# Reading a Methionine and Its Acidic Neighbors

## The site

Let's start with a single methionine. It sits on a helix of our target, a DUF3828 domain-containing protein from Neisseriaceae, and it offers a binder a greasy, flexible side chain in a neighborhood full of acids. Here are the two chains, each numbered from its first residue.

Target: MKKILMGATLALLSLTASAQDPLQSQKLQIVKKIYKNGGDMGVLLNYASRDLKSVFDEDERNTPEGEMGCIDYDVTIQGQDSNPKEIIHSLKTSVTSNGNVLVTFKNLGQRMKLIYVMKCHNGRCLVDDVLEKGKSFKQQVRQCIRG

Starting binder: SIERKLEALEKIYPKVKAAYLRYRALEEAGGDRRLYLEALAEYKRARFKLDFYIFYHGLKVEVD

Structure prediction before any mutation:
Amino acid sequence: MKKILMGATLALLSLTASAQDPLQSQKLQIVKKIYKNGGDMGVLLNYASRDLKSVFDEDERNTPEGEMGCIDYDVTIQGQDSNPKEIIHSLKTSVTSNGNVLVTFKNLGQRMKLIYVMKCHNGRCLVDDVLEKGKSFKQQVRQCIRG
Amino acid sequence: SIERKLEALEKIYPKVKAAYLRYRALEEAGGDRRLYLEALAEYKRARFKLDFYIFYHGLKVEVD
């Protein structure tokens, strides 16, 4: 009974084929650019969808001159203050199974976890939202604007 | 228009300066830590608004 010896060659097909998102490299590069200097909401806006940009525009239109609006922190660093070297050295990024980007880092000794919601059209990806503990940044800002 | 944006800065900047001076005075006095931390937080929020407003509208202004 010596017919059951299957070669080890079949094991090579079992790896790893976590299906790579065909736009994974672009999505990661966008997020890496956002964090190149320790997190930059201005860079985020360069890669923001029209809908995400509209949240910033709506907040500005609904904020009386000289008053604080609903966006009063940098969503990329999760605050108004940072240690950029700490953020850069602790940064981890990966594409999730549903095509978003998971980002983790430490800032001022605190662990941050964000999901950048990616929206792609004709092979071009933009950031459509940021999830903070599972909550939509766009939705929270819009709710604040409405009162 | 650029004129409206500059008018907004004229309203934002004095608030940032006042918040800066208040937290610095509390820091120098060395007194109530809660008041100091509140003043510092107010300054940080005001400064964020100023810096982001300048960036968002593509303004070229120098801020200390």
């Amino acid at each position: 009974m010596k017919k059951i010896l299957m070669g080890a060659t079949l094991a090579l097909l079992s790896l790893t084929a976590s299906a790579q998102d065909p736009l994974q490299s672009q999505k990661l590069q966008i997020v890496k650019k956002i964090y190149k200097n320790g997190g930059d909401m201005g860079v985020l806006l360069n890669y923001a969808s029209r809908d995400l940009k509209s949240v910033f525009d709506e907040d500005e239109r609904n904020t009386p001159e000289g008053e604080m609006g609903c966006i009063d922190y940098d969503v990329t660093i999760q605050g108004q203050d940072s240690n950029p070297k700490e953020i850069i050295h602790s940064l981890k990024t990966s594409v999730t199974s549903n095509g978003n980007v998971l980002v983790t880092f430490k800032n001022l000794g605190q662990r941050m976890k964000l999901i950048y919601v990616m929206k792609c059209h004709n092979g071009r990806c933009l950031v459509d939202d940021v999830l903070e503990k599972g909550k939509s940044f766009k939705q929270q800002v819009r709710q604040c604007i409405r009162g | 228009s650029i004129e409206r944006k500059l008018e907004a800065l004229e309203k934002i900047y004095p608030k940032v300066k006042a918040a800066y001076l208040r937290y610095r005075a509390l820091e120098e006095a060395g007194g109530d830590r809660r008041l100091y931390l509140e003043a510092l937080a107010e300054y940080k929020r005001a400064r964020f608004k100023l810096d982001f407003y300048i960036f968002y509208h593509g303004l070229k202004v120098e801020v200390d």

The methionine is the target's M41. Near it lie G42, L45 and F56, which extend the greasy patch. Around them are acids: D40, D57, E60, E65, E67, D72, D74 and D81. A second exposed methionine, M68, sits in a loop.

The binder is a 64-residue minibinder that meets this surface with two helices. In helix 2, F48 and F52 both touch M41, Y56 reaches L45, F56, D57 and E60, and K44 pairs with D81. In helix 1, K11 pairs with E65, and K15 bonds to the backbone of G66.

A word of caution before we begin: every structure and every change in binding here is a model's computation, and nobody has observed any of it at the bench.

Each mutant is built on the best design so far. Try to guess each result before I give it.

## The greasy patch around M41

The first mutant is A46L + F52W. Both positions are in the binder's helix 2. A46 only grazes the target's M68, while F52 rests against M41, L45 and F56. Relative to the starting design, A46L + F52W seems to favor complex formation with the target, and the predicted gain is large. L46 now makes a proper contact with M68, and W52 keeps all of F52's contacts and adds G42. The likely reason is size: both new side chains cover more greasy surface. We can't divide the credit between them. This mutant becomes the best design so far.

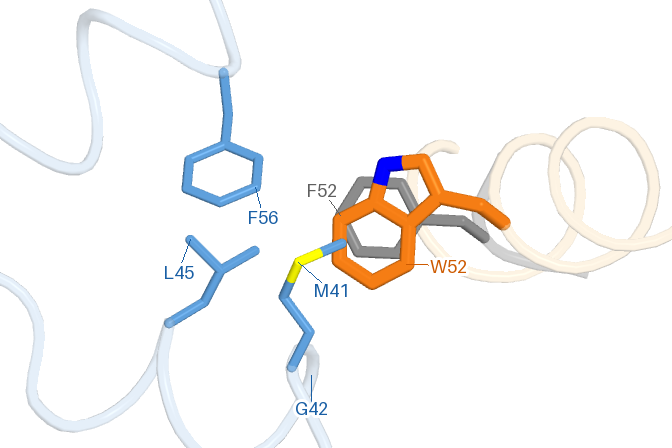
The F52W mutation beside the target's M41, G42, L45 and F56, with the old side chain in gray, the new one in orange and the target's residues in blue. Throughout, dashed lines are the polar contacts of just the one model drawn; the text follows the consensus of the predictions, so the two can differ.

Next comes K15L + W52G. K15, in helix 1, bonds to the backbone of the target's G66 and forms a salt bridge with E67. W52 covers M41, G42, L45 and F56. The K15L + W52G variant is predicted to bind the target much worse. The model doesn't settle on a binding pose, so there are no new contacts to trust. Glycine has no side chain to fill the patch and leucine has no charge to offer E67, so either loss may contribute. We keep the previous design.

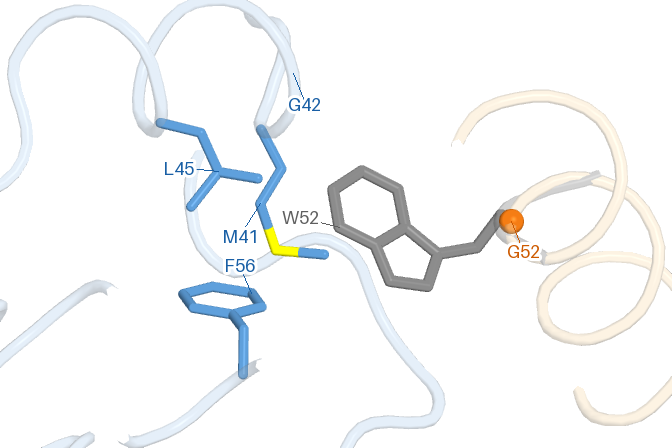
The W52G mutation, laid onto the earlier design's pose, near the target's M41, G42, L45 and F56.

## Helix 2 over M68 and Y73

Now a mutant with four mutations, all in helix 2: L46A + K49Y + F48L + F55M. L46 and K49 both lie against the target's M68. F48 spans M41, D72, Y73, D74 and Q80, and F55 touches G42. When introduced into this binder, the four together are predicted to impair binding to the target severely. The modelled complex has no dependable arrangement, so the new contacts can't be read. Alanine and leucine are smaller than the residues they replace, and lost greasy cover is a fair guess. The best design so far stands.

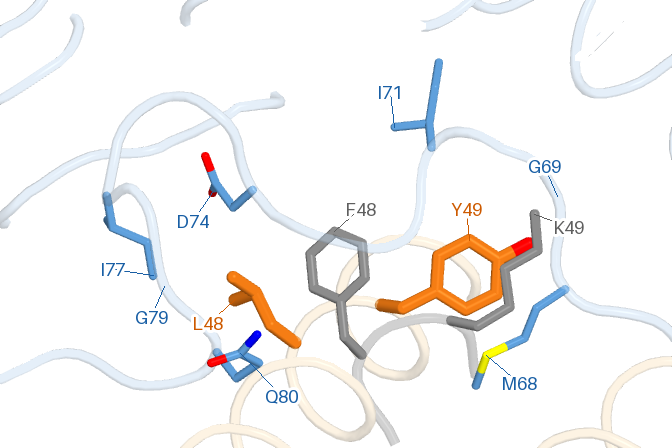
The F48L and K49Y mutations near the target's M68, I71, D74 and Q80.

The next mutant repeats one of those mutations in different company: K11Q + F48L. In the current model, K11 of helix 1 lies against the target's G66, and F48 spans the M41-to-Q80 stretch as before. If K11Q + F48L is engineered into this binder, the target is expected to find it a much looser partner. Again the model finds no pose worth interpreting. Leucine lacks phenylalanine's flat aromatic ring, and glutamine lacks lysine's positive charge, which should matter beside so many acids. Neither is tested alone, and neither is kept.

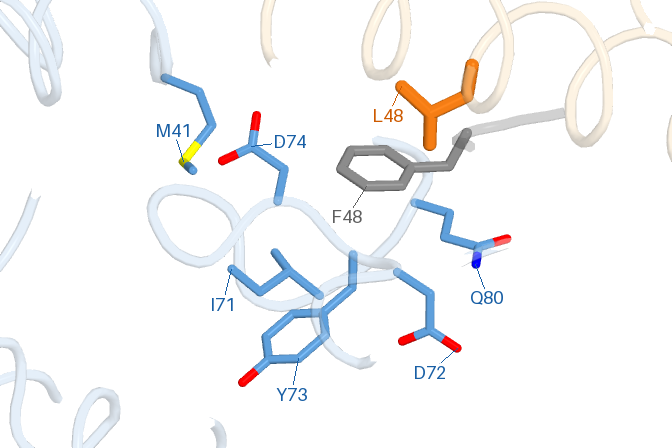
The F48L mutation near the target's M41, D72, Y73, D74 and Q80.

Then comes A8G + I12T + R45Q + Y53D. In helix 1, A8 touches the target's E65 and I12 touches G66. In helix 2, R45 forms a salt bridge with D72, and Y53 sits loosely near E60. On predicted affinity the flag reads down, and far down. This time the pose holds and we can look inside. G8 and T12 only graze their old partners. Q45 keeps a hydrogen bond to D72 and leans on M68, but the salt bridge is gone. D53 brings a negative charge close to E60. Elsewhere, L46 loses M68, and Y56 loses F56 and its bond to the backbone of D57. K49 gains a bond to the backbone of E67, which evidently doesn't compensate. Lost charge pairing is one plausible reason among several. We go back to the best design so far.

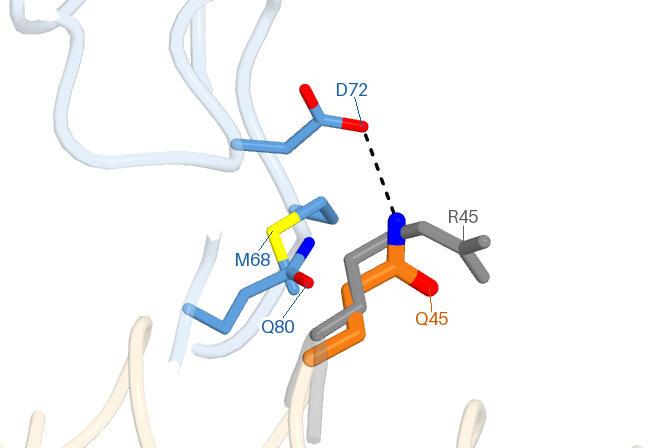
The R45Q mutation near the target's M68, D72 and Q80.

## Behind the contact face

Here is a different kind of mutant: V16A + D51H. V16 is in helix 1 and D51 in helix 2, and neither has a steady contact with the target. Relative to the best design so far, V16A + D51H seems to favor complex formation with the target, a plain gain in the prediction. The new residues don't touch the target either. The changes appear elsewhere: R47 now pairs with the target's D81, and K49 bonds to the backbone of E67. Removing a negative charge from a binder that faces an acidic surface may help, but the contacts don't show how these two mutations produce the gain. Both are carried forward.

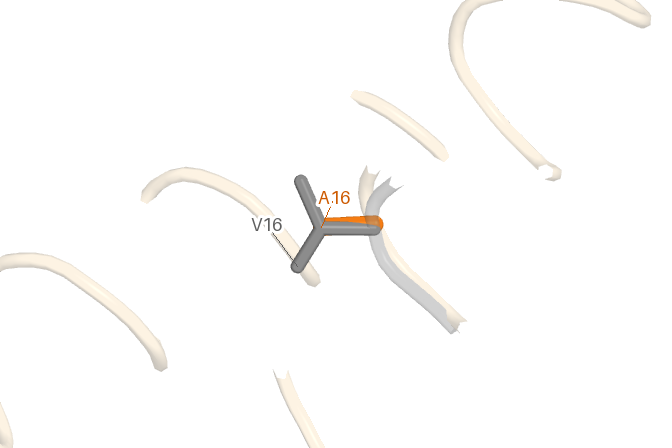
The V16A mutation, with no target residue close enough to be drawn.

## Across G66, M68 and Y73

On that new background we try I12W + R45S + R47L + F48I. I12 rests on the target's G66, R45 lies along D72, R47 pairs with D81, and F48 covers its usual stretch around Y73. The four-mutation variant is predicted to bind the target much worse. No reliable pose comes out of the model. Two positive charges facing acids are gone, which is reason enough for suspicion, though the tryptophan and the isoleucine may share the blame. The design from the previous round remains our reference.

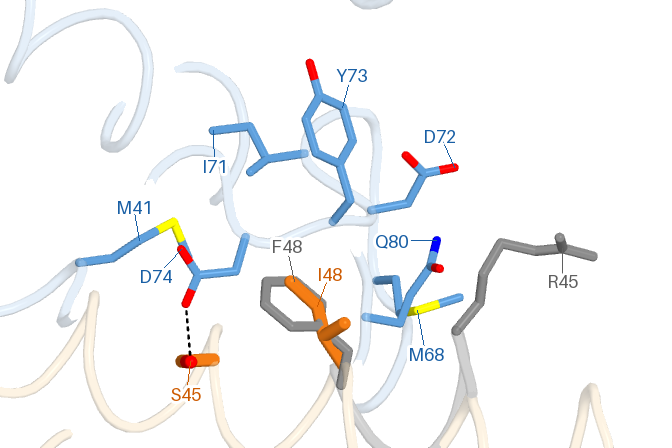
The F48I and R45S mutations near the target's M41, M68, D72, Y73 and Q80.

Now K49Y + W52M. K49 touches the target's M68 and bonds to the backbone of E67, while W52 covers M41, G42, L45 and F56. When introduced into this binder, K49Y + W52M is predicted to impair binding to the target, again by a wide margin. The model can't place the complex with confidence. Methionine is greasy but not aromatic, so greasiness alone may not be enough at position 52. The tyrosine at 49 clouds that reading, and the mutant is dropped.

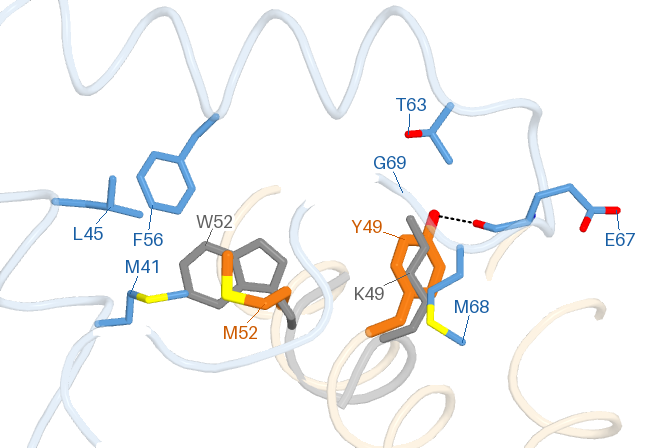
The K49Y and W52M mutations near the target's M41, L45, F56, E67 and M68.

Next is F48V + Y56R. F48 you know by now. Y56, further along helix 2, touches the target's L45, F56 and E60, and hydrogen-bonds to D57 through both its side chain and its backbone. If F48V + Y56R is engineered into this binder, the target is expected to find it a far looser partner. The new contacts stay unresolved. Arginine's charge might look welcome beside D57 and E60, but the mutant gives up two aromatic rings, and that probably costs more. We stay where we were.

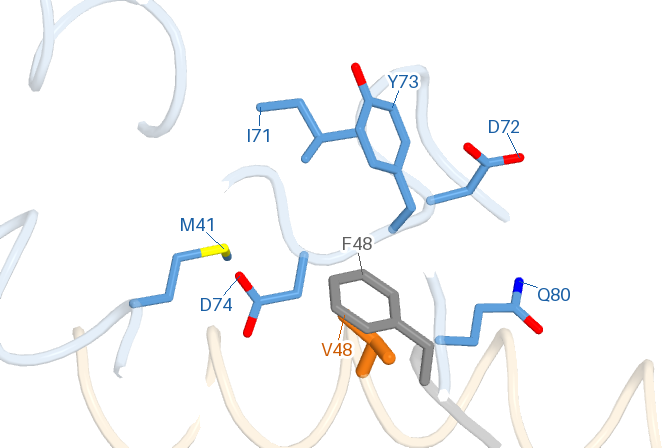
The F48V mutation near the target's M41, D72, Y73, D74 and Q80.

The following mutant is gentler on paper: I12M + K44R + L46V + F48Y. I12 touches the target's G66, K44 pairs with D81 and touches Q80, L46 lies on M68, and F48 spans M41 to Q80. The predicted affinity flag reads down, once more by a large step. Yet the pose is clear and most contacts survive. M12 keeps G66, R44 keeps its salt bridge, and V46 keeps M68. Y48 gains a hydrogen bond to the backbone of Y73 but loses M41, and Y56 loses its bond to the backbone of D57. Losing M41 may hurt, but these contacts don't really explain so large a drop. None of the four is retained.

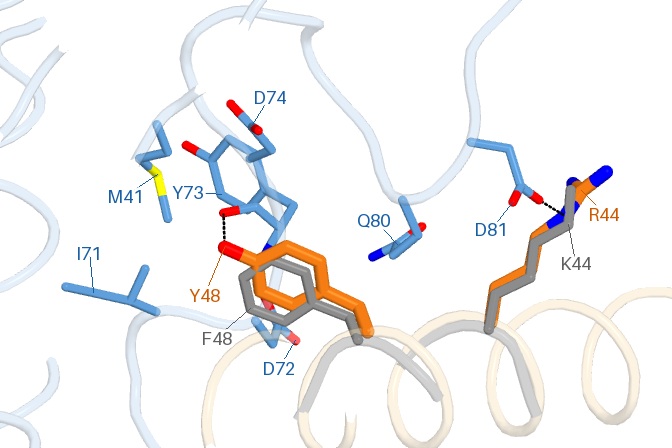
The F48Y and K44R mutations near the target's M41, D72, Y73, Q80 and D81.

Then R45L + F48M. R45 lies along the target's D72, and F48 is in its familiar place. Relative to the best design so far, R45L + F48M seems to disfavor complex formation with the target, strongly so in the prediction. There is no trustworthy pose to examine. Leucine can't answer D72's charge, and methionine brings no aromatic ring, so both changes are suspects. The reference design is unchanged.

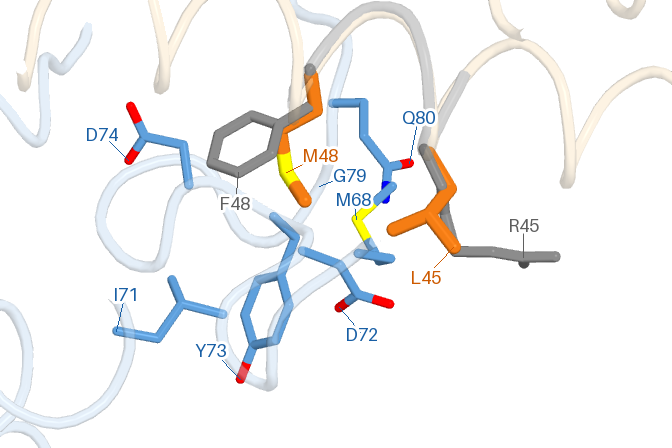
The F48M and R45L mutations, laid onto the earlier design's pose, near the target's M68, D72, Y73, D74 and Q80.

Now A8L + F48L. A8 is a small residue in helix 1, set against the target's E65, and F48 sits across from it in helix 2. The A8L + F48L variant is predicted to bind the target much worse. The model offers no firm picture of the new contacts. Leucine is bulkier than alanine at one site and lacks the ring at the other, and we can't say which matters more. It goes no further.

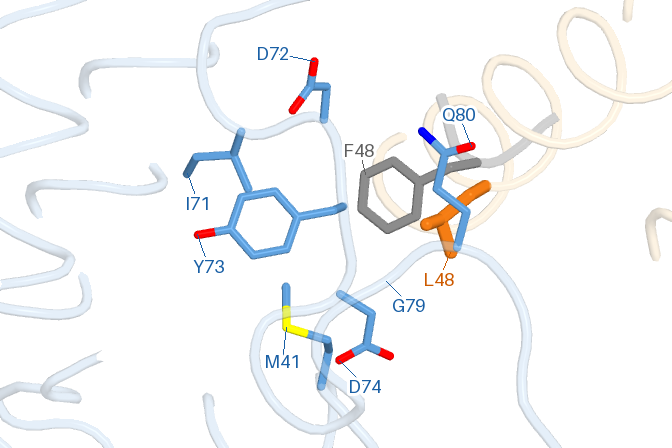
The F48L mutation near the target's M41, D72, Y73, D74 and Q80.

Next, I12K + W52Q. I12 rests on the target's G66, and W52 covers the greasy patch around M41. When introduced into this binder, I12K + W52Q is predicted to impair binding to the target heavily. The computed pose is too uncertain to read. Glutamine is polar and smaller than tryptophan, a poor match for M41, L45 and F56, though the lysine may also contribute. The earlier design holds its place.

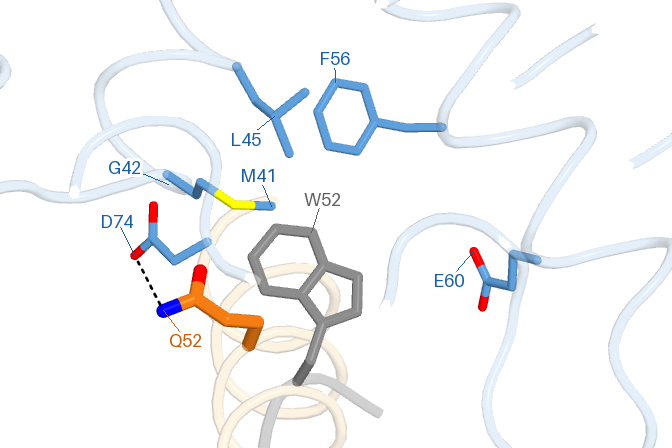
The W52Q mutation near the target's M41, G42, L45 and F56.

## The charged rim

Consider K44D + R45K. K44 forms a salt bridge with the target's D81 and touches Q80, while its neighbor R45 lies along D72. If K44D + R45K is engineered into this binder, the target is expected to find it a looser partner, a plain loss this time. D44 still touches Q80 but now puts like charge close to D81. K45 keeps D72 and even forms a salt bridge with it. So the reversed charge at 44 is the more likely culprit, though the pair was never split. Neither mutation is kept.

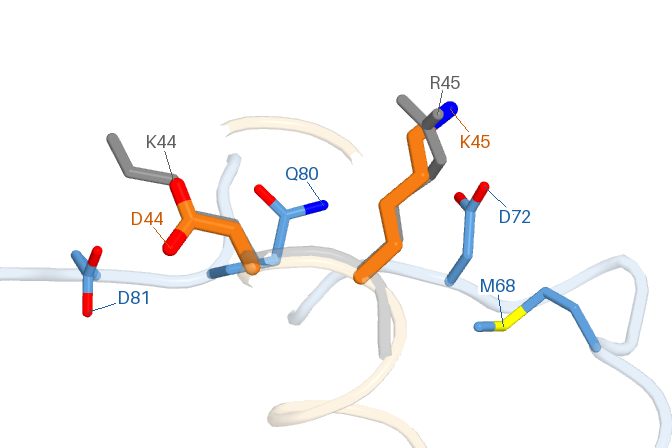
The R45K and K44D mutations near the target's M68, D72, Q80 and D81.

Staying with charge, we take I2V + K15E. I2, near the start of helix 1, has no steady contact with the target, and K15 bonds to the backbone of G66. The predicted affinity flag reads down, a plain step. E15 only grazes G66, V2 touches nothing, and K11 loses its own contact with G66. A negative side chain close to the target's E65 and E67 is probably unwelcome. The best design so far survives again.

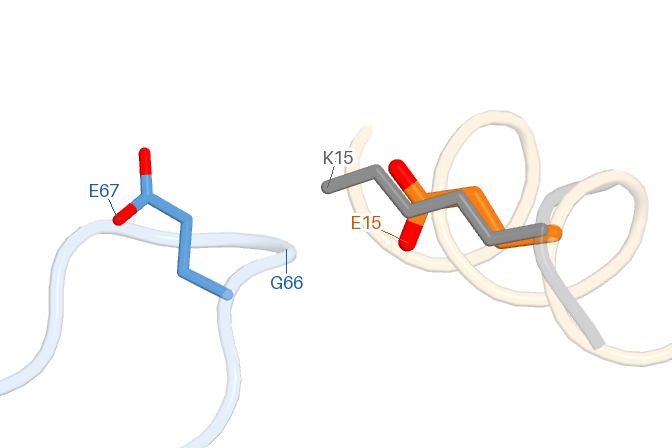
The K15E mutation near the target's G66 and E67.

## The M41 patch and its edges

Back to helix 2 with F48L + W52F. F48 spans M41 to Q80, and W52 covers M41, G42, L45 and F56. The second mutation restores the starting design's own residue. Relative to the best design so far, F48L + W52F seems to disfavor complex formation with the target, and the predicted loss is large. No settled pose emerges. Both new side chains are smaller than the old ones, so reduced greasy cover is the natural guess. Both are set aside.

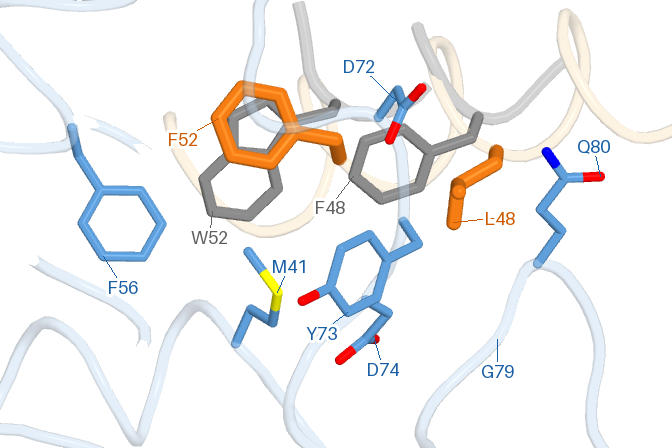
The F48L and W52F mutations near the target's M41, F56, D72, Y73 and Q80.

Now E7R + P14A + F55Q + K60D. E7 and P14 are in helix 1 and K60 is in a loop, none of them in steady contact with the target. F55, in helix 2, touches G42. The four-mutation variant is predicted to bind the target better, by a plain margin. R7 forms a salt bridge with E65, and Q55 hydrogen-bonds to D40. K11 regains its contact and salt bridge with E65, and K49 shifts its bond from the backbone of E67 to that of M68. A14 and D60 touch nothing. Positive charge facing E65 is a sensible explanation, but no variant isolates it. All four mutations are carried forward.

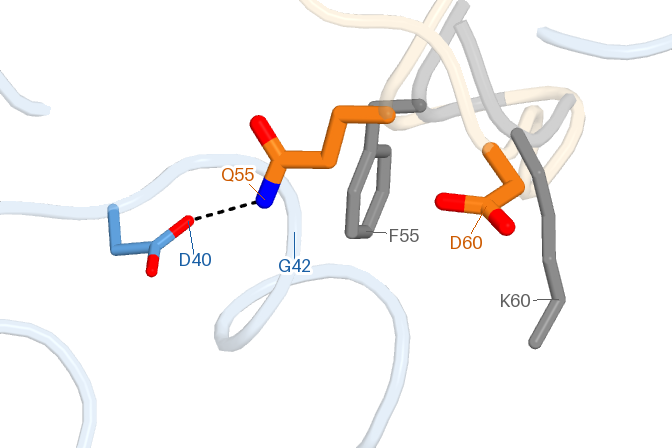
The F55Q and K60D mutations near the target's D40 and G42.

That mutant is the overall best, predicted to bind far better than the starting design, with an interface the model is confident about.

Final binder: SIERKLRALEKIYAKAKAAYLRYRALEEAGGDRRLYLEALAEYKRLRFKLHWYIQYHGLDVEVD

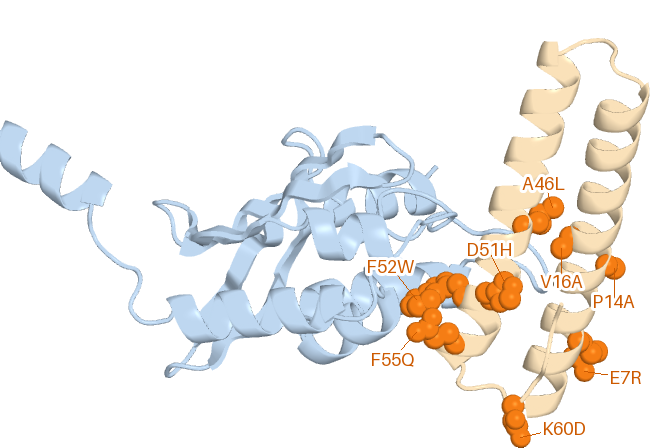
The whole final complex, with the target in pale blue, the binder in pale orange, and the side chains that differ from the start as orange spheres.

## What this target wants from a binder

The predictions favor a large aromatic at each end of the greasy patch. At binder position 52, tryptophan covers the target's M41, G42, L45 and F56, and the mutants carrying glycine, methionine, glutamine or phenylalanine there all fare much worse. At 48, phenylalanine is the residue to keep: leucine, isoleucine, valine, methionine and even tyrosine all appear in much weaker mutants. Every one of those had company, so the pattern is suggestive, not proven. Y56 also looks worth keeping, on the evidence of one mixed mutant.

Around that patch, the predictions favor positive charge: K44 and R47 toward D81, K15 toward E67, and R7 and K11 toward E65. Aspartate at 44 and glutamate at 15 both appear in losing pairs, so acids are best avoided there. At 45, a positive residue still seems sensible near D72, though even the lysine version came in a weaker mutant.

Near M68, the predictions favor leucine at 46 and lysine at 49. Helix 1 seems to want a small residue at 8, beside E65, and isoleucine at 12, over G66, though these rest on mixed mutants. At 55, glutamine can reach D40. And V16A + D51H is a reminder that a predicted gain can come from residues that never touch the target.